Engineer: A tyrosine stands out in a loop near the tail of this target, an RNA-binding protein from an unclassified Bdellovibrio.

The target sequence is: MSEVKPHIVRRTKTIDEVPKSFQGNLPKEQVVEDLKNRIEGLLKMIVEDSNDVGISVVQGERTTVFAVSCQRHNIARILGRKGKTIDAIRTLVTSVTGRYGFRAVVEVPYFEEVKISE

The starting minibinder is: SVEEELEELLEDFGEYFAEVIDELKEKAEEDDEVSDELREIIGFQIYFYGQFLEQVEEWVSEGDVEDALEYAQIFVKRAKITLEKIYDEYVN

Folding the sequences together gives this model.
């Protein structure tokens, strides 16, 4: 009597493994502050004088506005050719805020005179 | 309605924006010393206004008219402050 090896027939079931989410269940205010700091950090790497760039937050009931402030000579670099740099930042912000369930925009509506950079 | 309120806000701001931009363009043509600088600023303001309109249109098309109205109210308030500063610096 020969013994049959147990490897004859098996359907391998995939075990669903949920990877740890970066997002967690953080309060909205913490997500907003974290995003502000990350956007600001990216913008400071794009411009030549990082002291000339800042982010402020305008918090509405339904929407959050990340308002960029910078010296006028940095506006074009922040926008990038054909606006591609700022569009990429907006896309990332939309992806993050969508996961946390709120609306946000990134604005560059302001400029300052050259000599305020301190 | 929310839709009517948004439409009125956009129409009113659009008229204001166009008037301010026209005055800034006239100043840029009259005063060679500020012409290049002011034309660049006008270009940025027109670009930012266009981006604002695209965002509003996108949210409206997605059915989020209340979000669009709130954003428009925030944008218009801030844009008026910015445009007044530009006007005061270059025209007055």
């Amino acid at each position: 009597m020969s013994e049959v090896k147990p490897h004859i027939v098996r359907r391998t079931k995939t075990i669903d493994e949920v990877p740890k989410s970066f997002q967690g269940n953080l309060p909205k205010e913490q997500v907003v502050e974290d995003l502000k700091n990350r956007i600001e950090g990216l913008l400071k790497m794009i411009v030549e004088d990082s002291n000339d760039v800042g982010i402020s937050v305008v918090q509405g009931e339904r929407t959050t506005v990340f308002a960029v402030s910078c010296q006028r000579h940095n506006i074009a670099r922040i926008l990038g050719r054909k606006g591609k740099t700022i569009d990429a930042i907006r896309t990332l912000v939309t992806s993050v805020t969508g996961r946390y369930g709120f609306r946000a925009v990134v604005e560059v509506p302001y400029f300052e005179e050259v000599k305020i950079s301190e | 309605s929310v839709e009517e309120e948004l439409e009125e806000l956009l129409e009113d701001f659009g008229e204001y924006f166009a008037e301010v931009i026209d005055e800034l363009k006239e100043k840029a043509e009259e005063d060679d010393e500020v012409s290049d600088e002011l034309r660049e600023i006008i270009g940025f303001q027109i670009y930012f206004y266009g981006q604002f309109l695209e965002q509003v249109e996108e949210w409206v098309s997605e059915g989020d008219v209340e979000d669009a109205l709130e954003y428009a109210q925030i944008f218009v308030k801030r844009a008026k402050i910015t445009l007044e500063k530009i006007y005061d610096e270059y025209v007055n």

How do they meet?

Analyst: Every structure and binding effect here is computed, not measured. The binder's helices 2 and 3 lie across a site of helices, strands and loops, which includes that tyrosine, target Tyr110. Each mutant changes the binder and is compared with the best design so far.

Engineer: What does Glu70Asp in helix 3 do?

Analyst: It is predicted to boost binding and is carried forward. Both acids hydrogen-bond to the target's loop backbone at Glu61, Arg62 and Thr63, and to the Thr63 side chain. Those contacts don't explain the gain, though the pose shifts, so the shorter acid may seat the helix better.

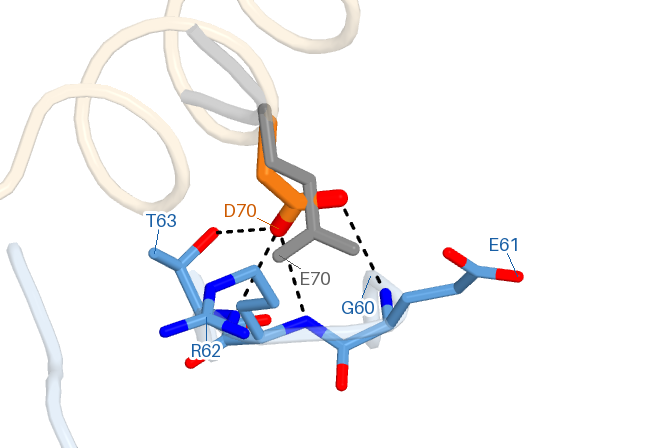
Glu70Asp, with the old side chain gray, the new one orange and target residues Gly60 to Thr63 blue. The close-ups each come from a single predicted structure, whose polar contacts are dashed; only those that persist from model to model count as bonds in the text.

Engineer: And Asp70Gln, Thr82Asn and Tyr90Leu, all in helix 3?

Analyst: That mutant is predicted to bind much more weakly. Gln70 loses the loop hydrogen bonds and touches only target Gly60. Asn82 still meets target Tyr110 and Phe111, and position 90 has no stable contact either way. Position 70 is the likeliest cause, though it isn't isolated.

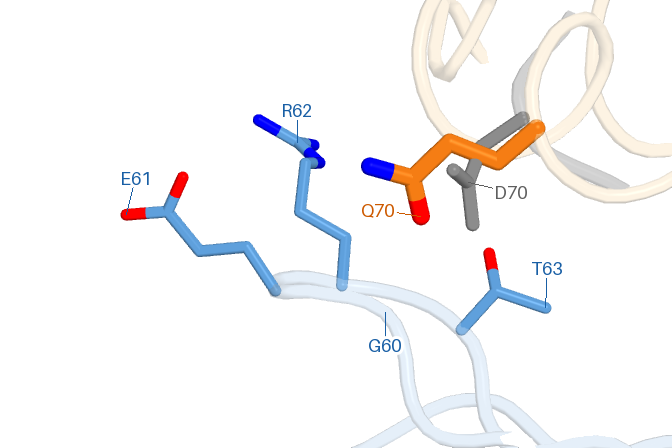
Asp70Gln beside target Gly60 to Thr63, with the old binder overlaid on the new pose.

Engineer: What about Gln45Arg in helix 2, with Lys85Tyr and Ile86Glu in helix 3?

Analyst: Predicted binding is essentially unchanged, so they aren't kept. Gln45 rests against target Tyr110, which Arg45 only grazes. Glu86 gives up isoleucine's contacts with target Tyr110 and Phe111, while position 85 stays off the interface. Why these losses cost so little is unclear.

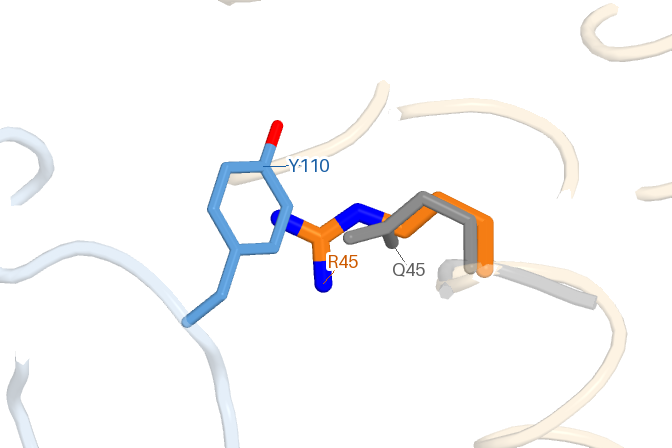
Gln45Arg beside target Tyr110.

Engineer: How do Asp67Tyr, Ile74Thr and Thr82Ser in helix 3 fare?

Analyst: Together they are predicted to diminish binding sharply. Tyr67 lies against target Arg62 and Arg103 but cannot replace aspartate's salt bridges to them. The smaller Thr74 loses target Val65, and Ser82 loses target Tyr110. Lost charge pairing and thinner packing could both contribute.

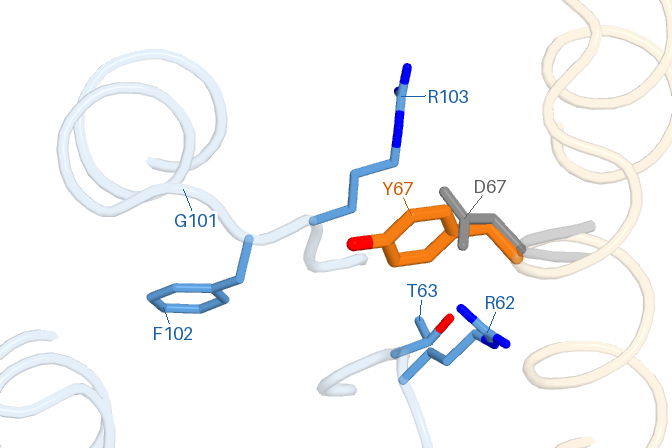
Asp67Tyr with target Arg62, Thr63 and Arg103.

Engineer: And Phe48Gln, Gln55Arg and Glu62Tyr along helix 2?

Analyst: This combination is predicted to bind far more weakly. Gln48 gains a hydrogen bond to the target's Val108 backbone but loses phenylalanine's contact with target Leu79. Arg55 brings a positive charge near target Arg90, which loses its hydrogen bond with binder Gln51. Tyr62 drops a marginal contact with target Arg103. Repulsion between the arginines is one plausible factor.

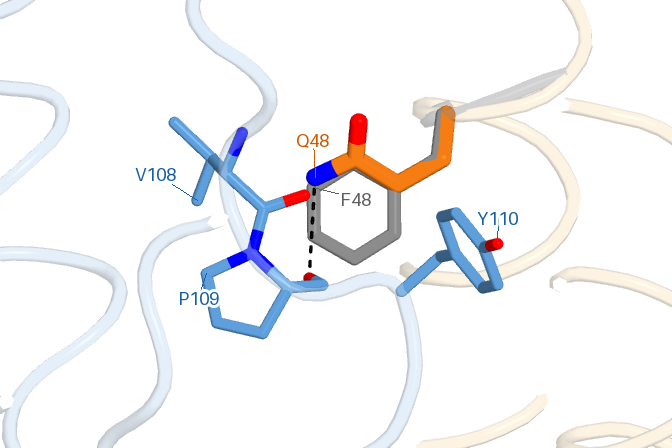
Phe48Gln beside target Val108, Pro109 and Tyr110, with the old binder overlaid on the new pose.

Engineer: What happens with Ile41Leu in helix 2, plus Ile74Lys and Ile86Lys in helix 3?

Analyst: They are predicted to diminish binding greatly. Lys74 leaves target Val58 and Val65 to hydrogen-bond with target Thr63. Leu41 loses target Arg72, and Lys86 merely brushes target Phe111 and Glu112. The valines probably prefer a nonpolar partner, but any of these mutations may share the blame.

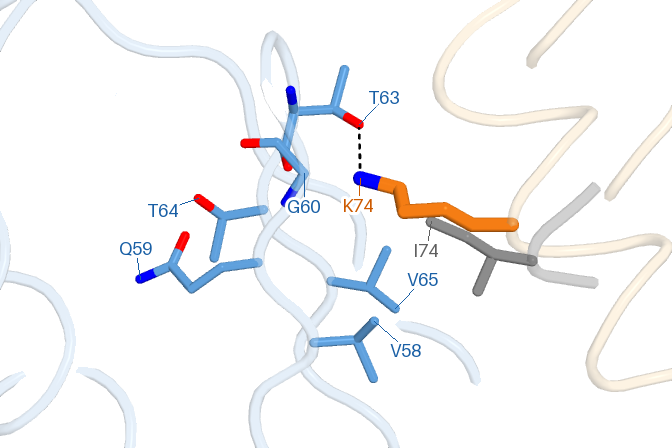
Ile74Lys among target Val58, Gly60, Thr63 and Val65.

Engineer: What about Trp59Asp alone, in helix 2?

Analyst: It is predicted to bind about as tightly, and tryptophan stays. The ring covers target Thr63, Arg103 and Val105, whereas Asp59 forms a salt bridge with that arginine. Binder Asp64 and Asp67 lose their own bridges to it, so the new pairing may simply replace existing ones.

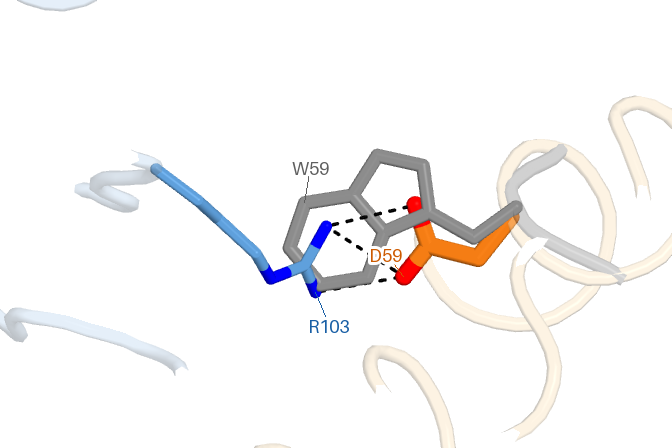
Trp59Asp beside target Arg103, with the old binder overlaid on the new pose.

Engineer: And Phe48Lys, in the same helix?

Analyst: Predicted binding holds level, so it isn't adopted. Lys48 still lies against target Val108 and Tyr110 and adds a hydrogen bond to the Val108 backbone. The pose shifts, however, and contacts with target Leu79 and Arg72 are lost, perhaps cancelling the benefit.

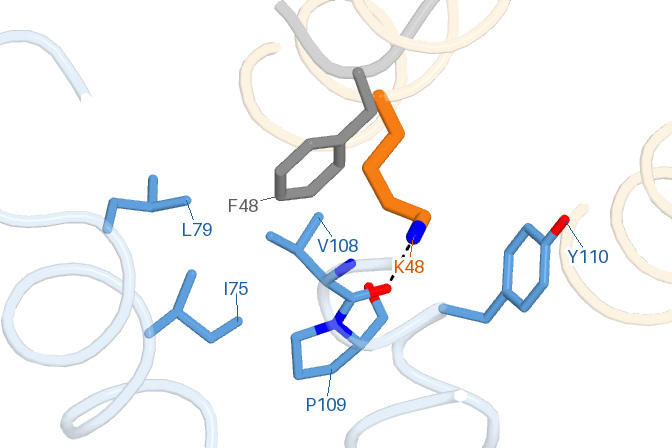
Phe48Lys with target Ile75, Leu79 and Val108 to Tyr110.

Engineer: How does Phe75Met in helix 3 compare?

Analyst: The mutant is predicted to bind much more weakly. Methionine presses against target Glu107, which phenylalanine only skims, and binder Phe44 loses target Leu79. These small changes don't readily explain so large a drop. The ring may help hold the binder's own helices in place.

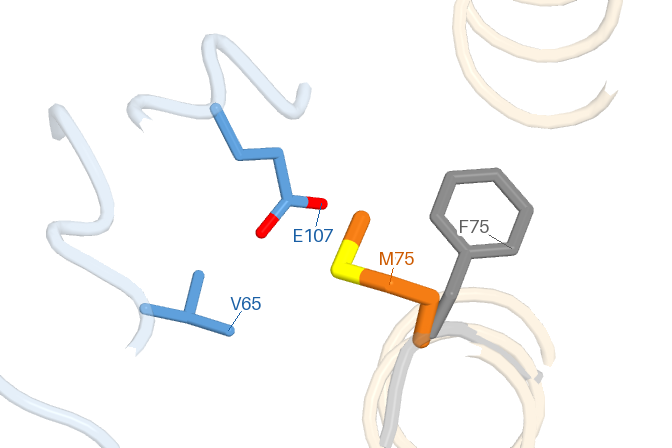
Phe75Met beside target Val65 and Glu107.

Engineer: What about Phe44Leu and Phe48Lys in helix 2, with Thr82Ala in helix 3?

Analyst: This set is predicted to boost binding, and it joins Asp70 in the best design so far. Lys48 again bonds to the target's Val108 backbone, but now also forms a salt bridge with target Glu107. Position 44 moves from target Ile75 and Leu79 to Tyr110 and Phe111. Ala82 keeps touching target Tyr110, whose backbone gains a hydrogen bond from binder Gln45. Since lysine alone makes no difference, the smaller residues at 44 and 82 may let it reach the acid.

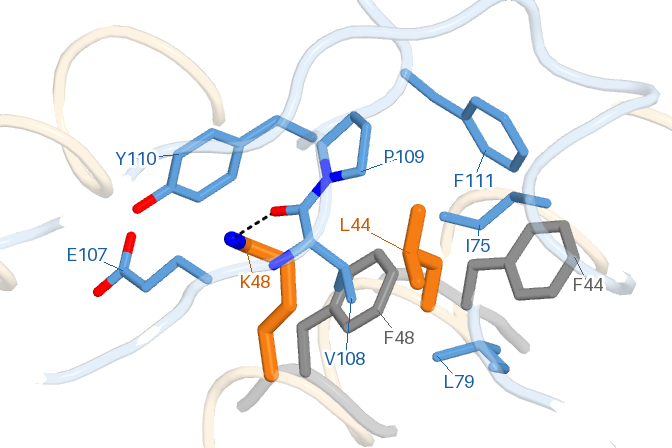
Phe48Lys and Phe44Leu with target Ile75, Leu79 and Glu107 to Phe111.

Engineer: From there, what do Lys48Tyr and Asp70Gln do?

Analyst: The pair is predicted to diminish binding steeply. Tyr48 stays against the target's Val108 to Tyr110 stretch but has no charge to pair with target Glu107. Gln70 keeps hydrogen bonds to the target backbone at Arg62 and Thr63, while losing those to the Glu61 backbone and Thr63 side chain. Either loss could matter.

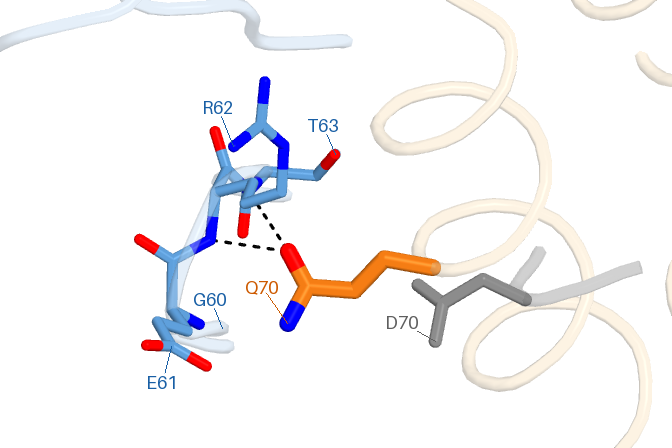
Asp70Gln against target Gly60 to Thr63.

Engineer: And Asp70His by itself?

Analyst: It is predicted to bind more weakly. Histidine touches target Glu61 and Arg62 but makes none of aspartate's hydrogen bonds. This suggests that a compact carboxylate suits the loop's backbone NH groups, even with the negative charge of target Glu61 nearby.

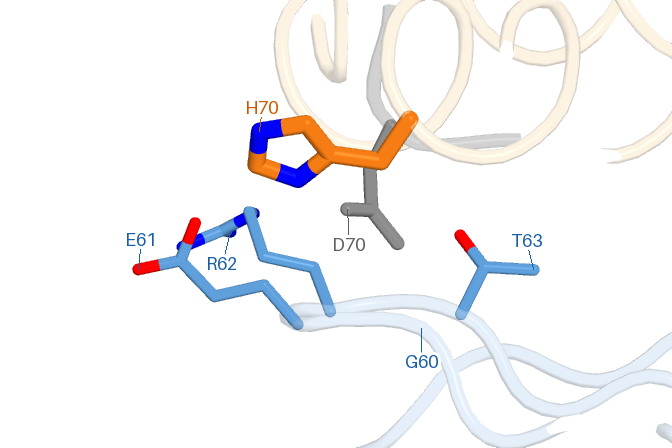
Asp70His against target Gly60 to Thr63.

Engineer: What comes of Glu57Ala in helix 2 and Glu89Ile in helix 3?

Analyst: They are predicted to boost binding, and both are kept. Neither glutamate has a lasting target contact, nor does Ala57. Ile89, however, settles against target Phe111, as does binder Tyr90. More nonpolar cover for that ring is a plausible reason, though alanine may also help by favoring a helix.

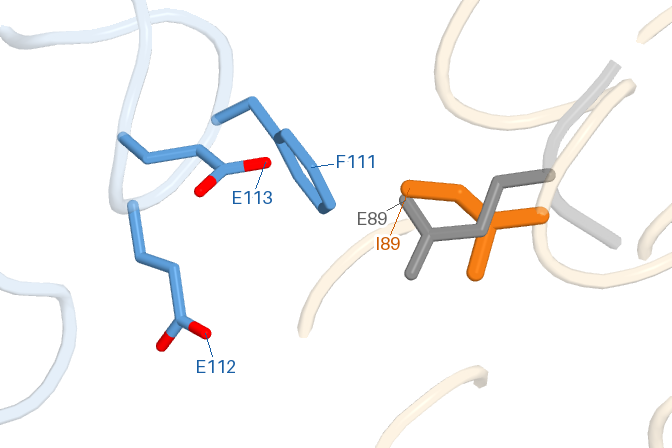
Glu89Ile beside target Phe111, Glu112 and Glu113.

Engineer: How about Leu44Thr and Gln45Phe in helix 2?

Analyst: This mutant is predicted to bind more weakly. In the best design so far, Leu44 rests on target Ile75, whereas Thr44 only just reaches target Pro109. Phe45 lies against target Tyr110 but cannot make glutamine's hydrogen bond to its backbone. Ring contact apparently fails to make up for the losses.

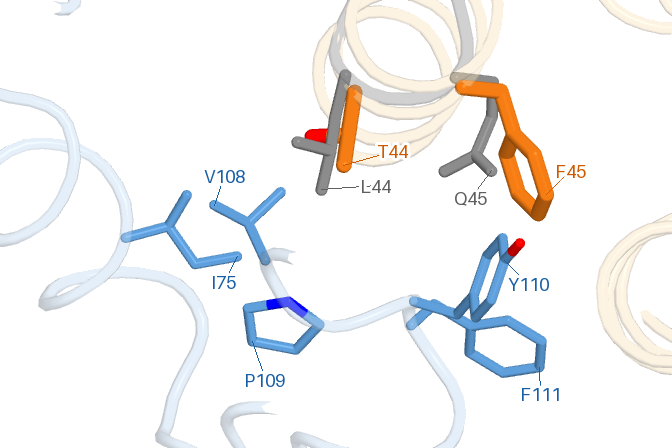
Leu44Thr and Gln45Phe with target Ile75 and Val108 to Phe111.

Engineer: What does Lys48Phe, restoring the starting residue, do?

Analyst: It is predicted to diminish binding severely. Phenylalanine keeps the packing along target Val108 to Tyr110 and adds target Ile75, but the salt bridge and backbone hydrogen bond vanish, and the pose shifts. The two residues are equivalent in the earlier design, where lysine lacks the bridge, so its value seems to depend on reaching target Glu107.

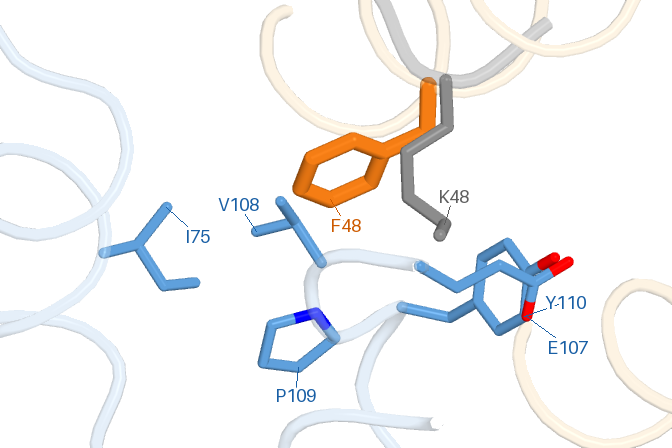
Lys48Phe with target Ile75 and Glu107 to Tyr110.

Engineer: And Tyr71Glu in helix 3?

Analyst: The result is predicted to bind far more weakly. Tyr71 lies across target Val65, Val105 and Glu107 and hydrogen-bonds to that glutamate. The mutant can't be placed reliably, so its contacts are unknown. An acid would presumably be ill suited between nonpolar valines and another acid.

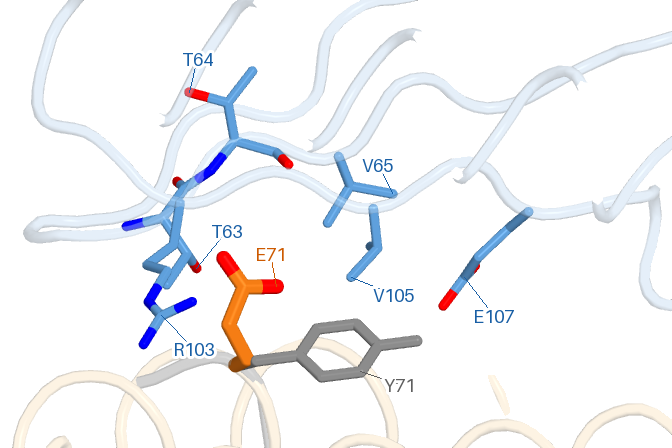
Tyr71Glu overlaid on the earlier design's pose, near target Val65, Val105 and Glu107.

Engineer: What about Gln45Tyr in helix 2, with Asp70Asn and Ala79Asp in helix 3?

Analyst: They are predicted to diminish binding by a wide margin. Tyr45 loses the hydrogen bond to the target's Tyr110 backbone, although Asp79 adds bonds to that residue where alanine only touches it. Neutral Asn70 loses bonds to the target's Glu61 backbone and Thr63 side chain. Binder Lys48 also loses its salt bridge, so no single cause can be assigned.

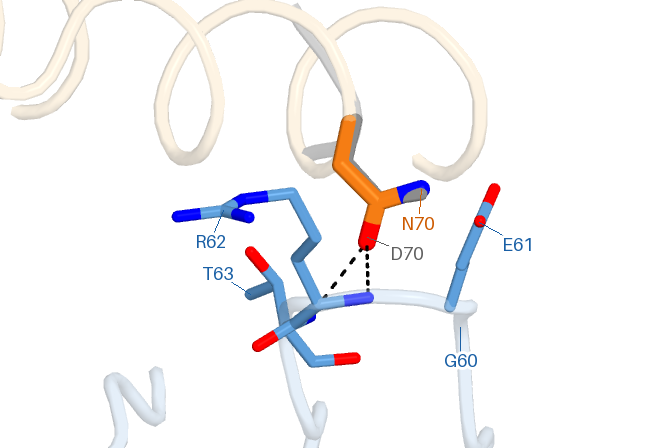
Asp70Asn against target Gly60 to Thr63.

Engineer: Which design is best overall?

Analyst: The one carrying Phe44Leu, Phe48Lys, Glu57Ala, Glu70Asp, Thr82Ala and Glu89Ile. It is predicted to bind far more tightly than the start, with a confidently modelled interface.

Its sequence is: SVEEELEELLEDFGEYFAEVIDELKEKAEEDDEVSDELREIIGLQIYKYGQFLEQVAEWVSEGDVEDALDYAQIFVKRAKIALEKIYDIYVN

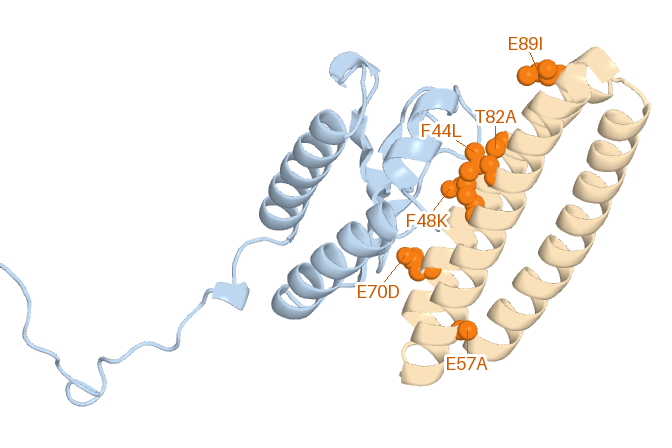
The final complex, with the target pale blue, the binder pale orange and side chains that differ from the start as orange spheres.

Engineer: So what does this target want from a binder?

Analyst: The predictions favor a short acid at binder position 70 for the target's Gly60 to Thr63 loop, tyrosine at 71 over the strand valines, and lysine at 48 placed to reach target Glu107. They also prefer phenylalanine to methionine at 75. Less firmly, because these changes come in groups, they favor leucine at 44, glutamine at 45, an acid at 67, isoleucine at 74, alanine at 82, and a nonpolar residue at 89 against target Phe111.

They argue against neutral replacements at 70, an acid at 71 and a ring in place of a salt-bridged Lys48. Polar residues at 74 and positive charge beside target Arg90 also look best avoided.